Side-chain changes in a minibinder against an isochorismatase-like protein

The starting design is a 63-residue minibinder that rests two helices against loops of its target, an isochorismatase-like domain-containing protein from unclassified Candidatus Hadarchaeia.

Target sequence: MVRIDGTSFGSITVDGKHYLHDVWILADGSIRRRNRNHEFTLNEFDFLLKGKPELVIVGTGQSGCVEVDKEASELAVKQGVKIIDEITPDALKQYNEEANAGRKVAGAFHVTC

Starting design: MSEKAREIITKIQRVLPSIKMLFKLIEEQGGVTDDSKHIFRLDVELLIKHIRDFFKQVEIDNQ

In silico complex, binder last:
Amino acid sequence: MVRIDGTSFGSITVDGKHYLHDVWILADGSIRRRNRNHEFTLNEFDFLLKGKPELVIVGTGQSGCVEVDKEASELAVKQGVKIIDEITPDALKQYNEEANAGRKVAGAFHVTC
Amino acid sequence: MSEKAREIITKIQRVLPSIKMLFKLIEEQGGVTDDSKHIFRLDVELLIKHIRDFFKQVEIDNQ
């Protein structure tokens, strides 16, 4: 089970490993580099949906600079897959809670603003 | 001021912590490092975009 240990400006720690960039946590628990972007795009959401997650968590940055694209939100409604977007310090807590509750969760985490 | 202009101000305010952190890092390191450039480049560009968008919206609002 993947656990997000913490975050600070410019970094996130997942399963004891320190990442100095944005990350995806895929529904299968694998961790990938997320290219830095202030949008959570439809293409990005489509990619995360391939793992058939029950929900997708978007860490929008330490001060919330990431915006979820309208098209991604519309697809979420259509597919019945909830997007939860929060500033990254709060998003990590939500991720850990949902994963610990046994939900299949994918996430995208922005680590700067 | 229009609601749209106010929303852009909120976006500017969200970027400001990055800028403060960048200046703190520059002061502590005695200059701009590769790490500082890497971390803040997109955030600085985002700030510039939002400021430009704000004044564009002010022009629209004054019509």

On the binder's first helix, Lys11 forms a salt bridge with target Glu67, Arg14 meets target Ser63, and Ser18 and Met21 lie against target Phe9. On the second, Leu42 touches target Arg36, while Asp43 and Leu46 meet target His38. All structures and binding outcomes here come from computation, with nothing measured in a laboratory. Each variant is built from and compared with the template, the best design so far. Residues are the binder's unless marked as the target's.

(1) Tryptophan in place of His38, on the second helix, comes out behind in the prediction. The histidine only grazes target Arg36. The variant has no reliable placement on the target, so contacts do not explain the setback.

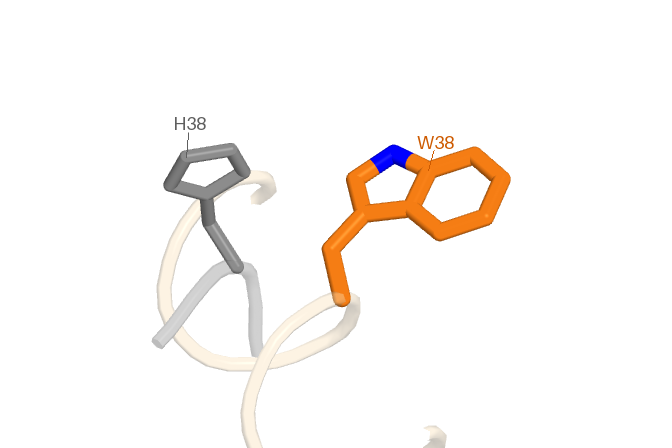
Tryptophan in place of His38, old side chain gray and new orange, with no target residue (blue in other close-ups) near enough to draw. Each close-up shows one of several predicted models, with close polar atoms joined by dashes; the discussion ignores those that don't recur across predictions.

(2) Glutamine in place of Arg14, on the first helix, gives a poorer predicted binder. Arginine lies against target Ser63 and shares a backbone hydrogen bond with it. The shorter, neutral glutamine may not sustain that contact, though its position is uncertain.

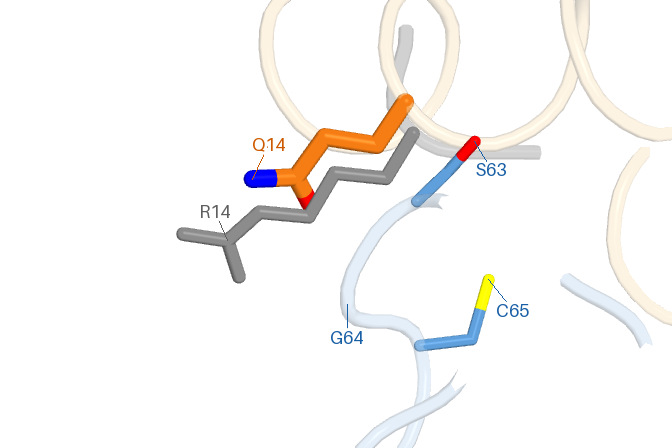
Glutamine in place of Arg14, with target Ser63, Gly64 and Cys65.

(3) With leucine in place of Val15, asparagine in place of Ser18, isoleucine in place of Met21 and proline in place of Asp43, the variant falls behind in the prediction. In the template, Ser18 and Met21 touch target Phe9, and Asp43 hydrogen-bonds to target His38. No dependable complex emerges. Proline could disrupt the second helix, but its effect is not isolated.

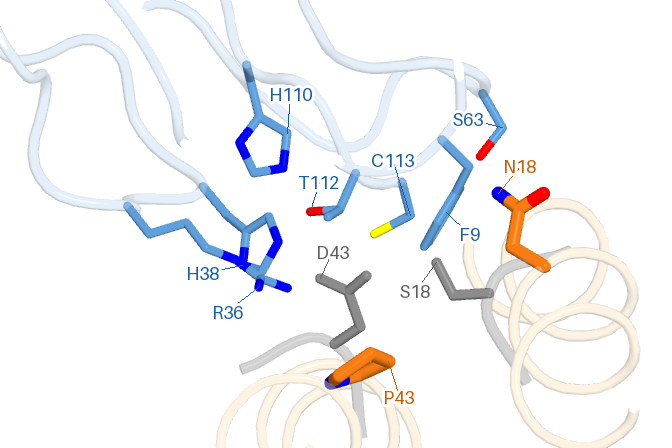
Asparagine in place of Ser18 and proline in place of Asp43, overlaid on the template's pose, with target Phe9, His38 and Cys113.

(4) Tyrosine in place of Lys11, on the first helix, makes a poorer predicted binder. A neutral ring cannot reproduce lysine's salt bridge with target Glu67, which may be why this variant finds no convincing position.

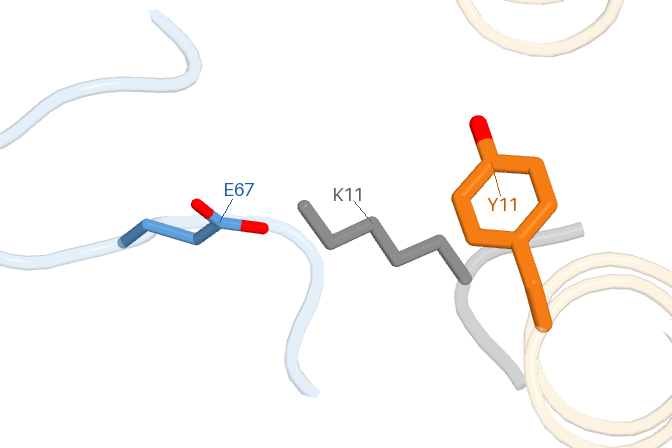
Tyrosine in place of Lys11, overlaid on the template's pose, with target Glu67.

(5) Isoleucine in place of both Val15 and Met21, glutamine in place of Phe40 and tyrosine in place of Leu42 together come out behind in the prediction. Met21 and Leu42 originally meet target Phe9 and Arg36, respectively, whereas Val15 and Phe40 make little or no contact. Reshaping this hydrophobic surface may spoil the fit, but the variant's placement is too uncertain to tell.

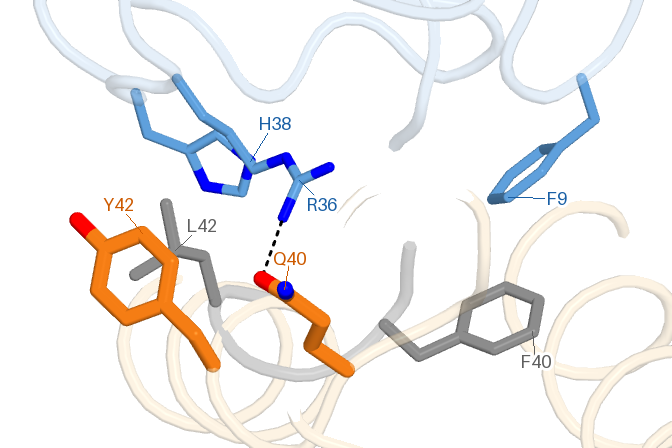
Tyrosine in place of Leu42 and glutamine in place of Phe40, with target Phe9, Arg36 and His38.

(6) A variant with lysine in place of Arg14, glycine in place of Ser18, valine in place of Ile39 and phenylalanine in place of Leu46 is a poorer predicted binder. The changes span both helices, including residues that touch target Ser63, Cys113 and Cys65, and the new contacts cannot be established. Glycine may loosen the helix, or phenylalanine may crowd the site.

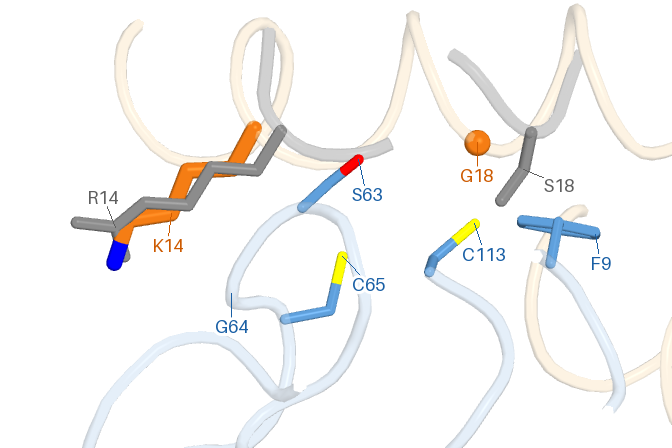
Lysine in place of Arg14 and glycine in place of Ser18, with target Phe9, Ser63 and Cys113.

(7) Methionine in place of Ser18, on the first helix, comes out behind in the prediction. The small serine fits against target Phe9 and Cys113. There may be no room for a long side chain, although no trustworthy arrangement is available to confirm this.

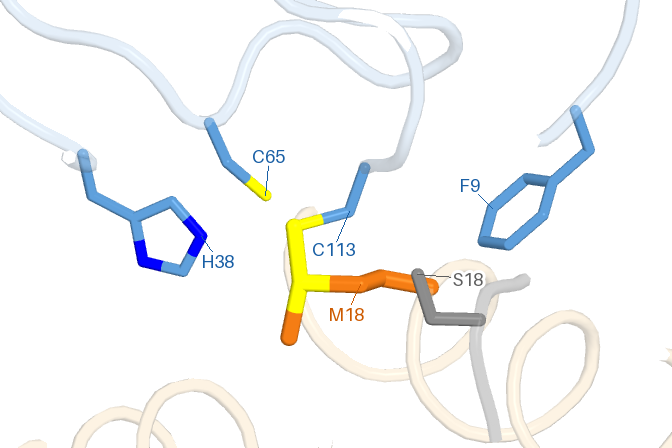
Methionine in place of Ser18, with target Phe9, His38, Cys65 and Cys113.

(8) Phenylalanine in place of His38 yields a poorer predicted binder. Histidine's faint contact with target Arg36 gives way to an uncertain placement, as with tryptophan. A more hydrophobic ring appears unhelpful here.

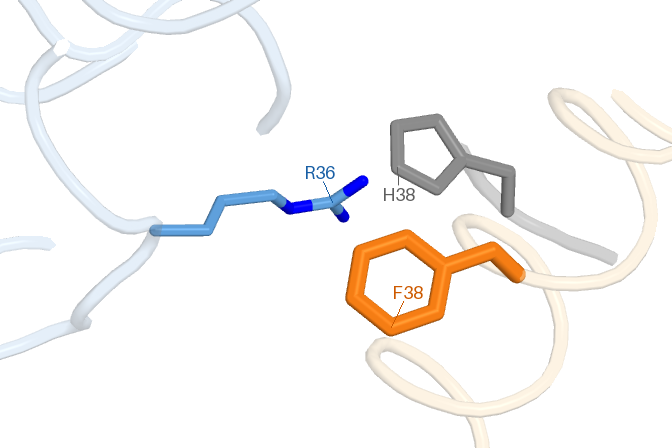
Phenylalanine in place of His38, overlaid on the template's pose, with target Arg36.

(9) Tyrosine in place of Arg14, glutamate in place of both Met21 and Asp43, and methionine in place of Phe40 put the variant behind in the prediction. Its position on the target is unresolved. A charge where Met21 meets target Phe9 could be costly, but the residues touching target Ser63 and His38 change too.

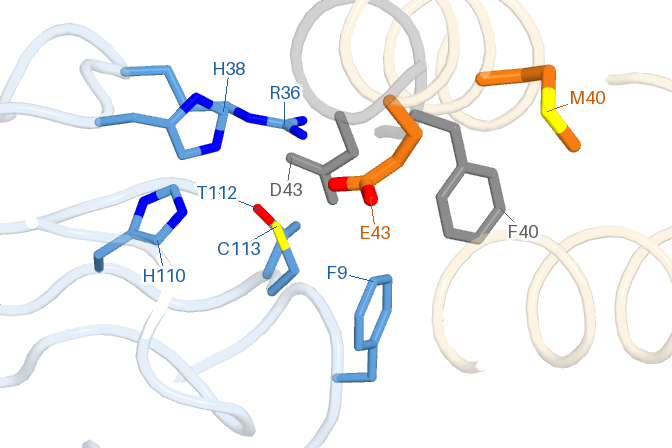
Glutamate in place of Asp43 and methionine in place of Phe40, overlaid on the template's pose, with target Phe9, His38 and Cys113.

(10) Glutamate in place of Asp34, on the second helix, comes out far ahead in the prediction. Neither residue keeps a contact with the target. Elsewhere, Asp35 gains a salt bridge with target Arg36 and Leu25 settles against target Phe9, while Asp43 loses its hydrogen bond to target His38. The benefit seems indirect, perhaps reflecting glutamate's greater preference for helices. This variant becomes the template.

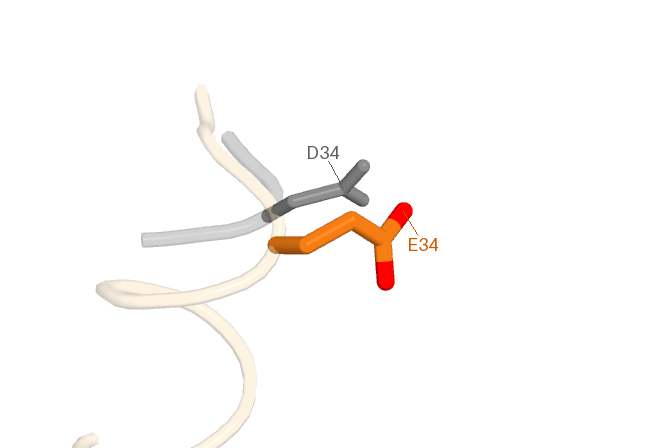
Glutamate in place of Asp34, with the earlier binder overlaid on the new pose and no target residue near enough to draw.

(11) Glutamate in place of His38 makes a far better predicted binder. Where histidine only brushes target Arg36, glutamate forms a salt bridge, joining Asp35, which now also lies against that arginine. Ser18 leaves target Phe9 and gains a hydrogen bond to the backbone of target Cys113. Charge pairing plausibly supplies what tryptophan and phenylalanine cannot, though those were tried on the earlier template. The change is carried forward.

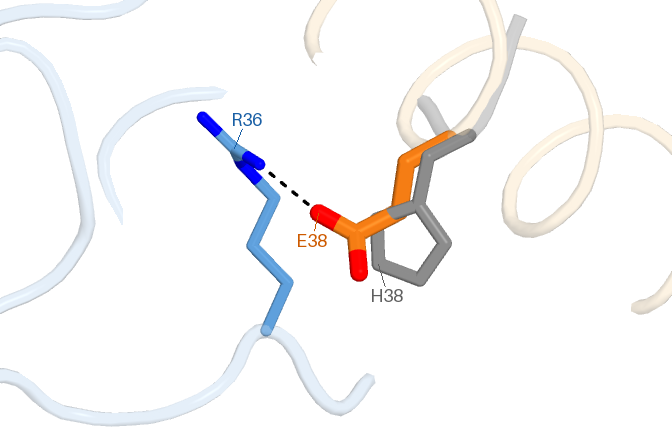
Glutamate in place of His38, with target Arg36.

(12) Asparagine in place of Asp53, on the second helix, falls behind in the prediction. Neither side chain steadily touches the target. Lys49 gains a salt bridge with target Glu39, but Asp35 loses its close packing against target Arg36. That trade may be unfavorable, though its link to the change is unclear.

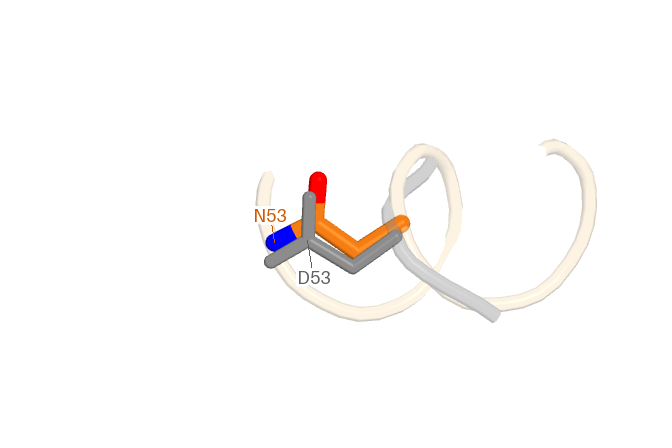
Asparagine in place of Asp53, with no target residue near enough to draw.

(13) Histidine in place of Arg14, isoleucine in place of Ser18 and tyrosine in place of both Asp35 and Glu38 produce a far poorer predicted binder. Both carboxylates paired with target Arg36 disappear, as does the hydroxyl beside target Cys113, and no credible complex remains. Losing the salt bridges probably matters, but the four changes cannot be separated.

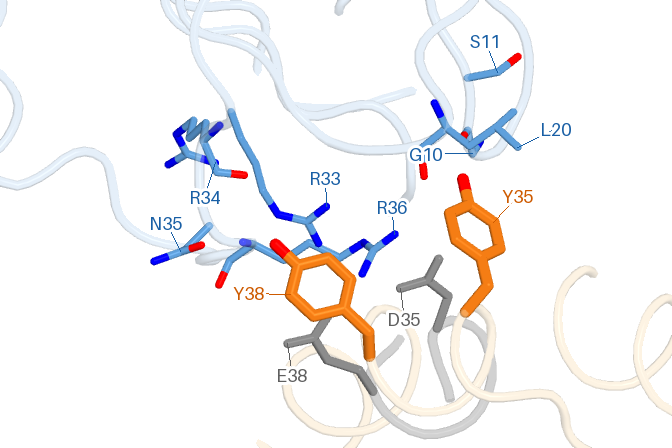
Tyrosine in place of Asp35 and Glu38, overlaid on the template's pose, with target residues including Arg33, Arg34, Asn35 and Arg36.

(14) With threonine in place of Pro17, lysine in place of Leu25, glutamate in place of Gln29 and asparagine in place of Asp53, the variant comes out ahead in the prediction. On the first helix, position 17 still skims target Ser63, position 25 still meets target Phe9, and position 29 has no lasting contact. Asp43 gains contact with target Cys113 and Lys49 pairs with target Glu39, while Arg14's backbone hydrogen bond and Asp35's packing are lost.

Since Asn53 alone is unfavorable, the benefit presumably involves the other changes, possibly a steadier helix without proline. All four pass into the template.

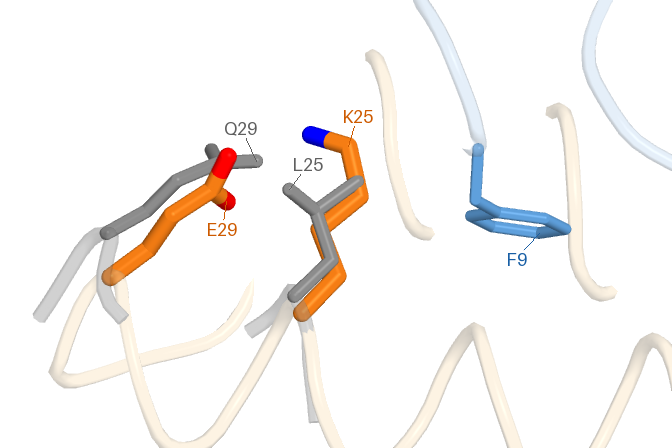
Lysine in place of Leu25 and glutamate in place of Gln29, with target Phe9.

(15) Phenylalanine in place of Leu42, on the second helix, gives a poorer predicted binder. Both residues rest on target Arg36, but Ile39 loses its contact with that arginine, perhaps displaced by the ring. The first helix gains contacts with target Gln62 and Ser63, including Arg14's backbone hydrogen bond, apparently without compensating.

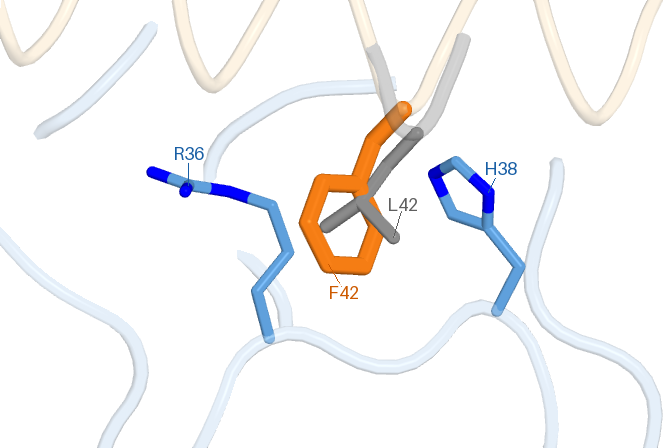
Phenylalanine in place of Leu42, with target Arg36 and His38.

(16) Valine in place of Leu22, on the first helix, comes out about level in the prediction. Valine keeps leucine's contact with target Phe9, although Lys25 loses its own. This patch seems to tolerate a smaller hydrophobic residue, but the template retains leucine.

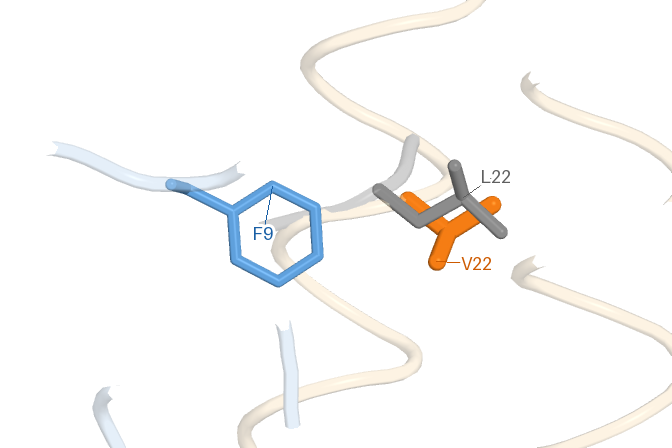
Valine in place of Leu22, with target Phe9.

(17) Methionine in place of Lys37, on the second helix, leaves predicted binding essentially unchanged. Neither residue has a stable target contact, which may explain why removing the charge matters little. The change is not kept.

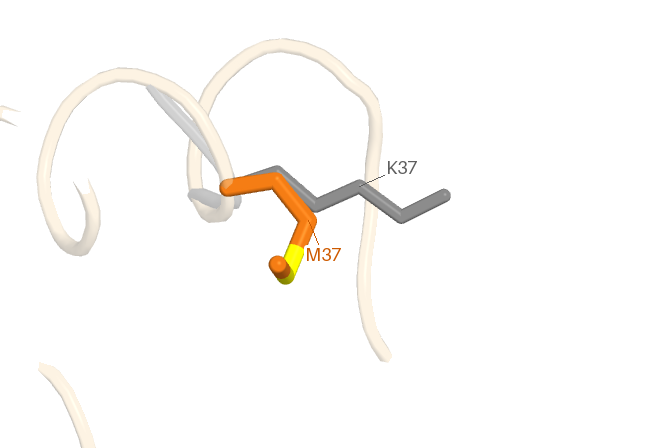
Methionine in place of Lys37, with no target residue near enough to draw.

The best design overall is variant 14, a far better predicted binder than the start, with a confidently modelled interface. Its changes are Thr17, Lys25, Glu29, Glu34, Glu38 and Asn53.

Final design: MSEKAREIITKIQRVLTSIKMLFKKIEEEGGVTEDSKEIFRLDVELLIKHIRNFFKQVEIDNQ

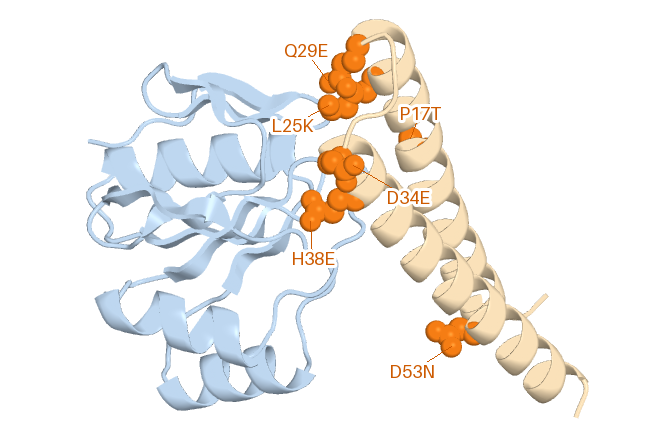
The whole final complex, target pale blue and binder pale orange, with side chains that differ from the start as orange spheres.

Against this target, the predictions favor a second helix that surrounds target Arg36 with carboxylates at positions 35 and 38 and aliphatic side chains at 39 and 42. Glutamate is preferred to aspartate at 34, despite having no steady contact. Further along, Asp43 meets target Cys113, Leu46 covers target His38 and Cys65, and Lys49 pairs with target Glu39.

On the first helix, they favor a positive charge at 11 for target Glu67, arginine at 14 beside target Ser63, and Val15 and a small hydrogen-bonding residue at 18 against target Cys113. Met21, Leu22 and Lys25 offer hydrocarbon surface to target Phe9, with valine tolerated at 22. The predictions argue against aromatic replacements at 11, 38 and 42, glutamine at 14 and a bulky side chain at 18.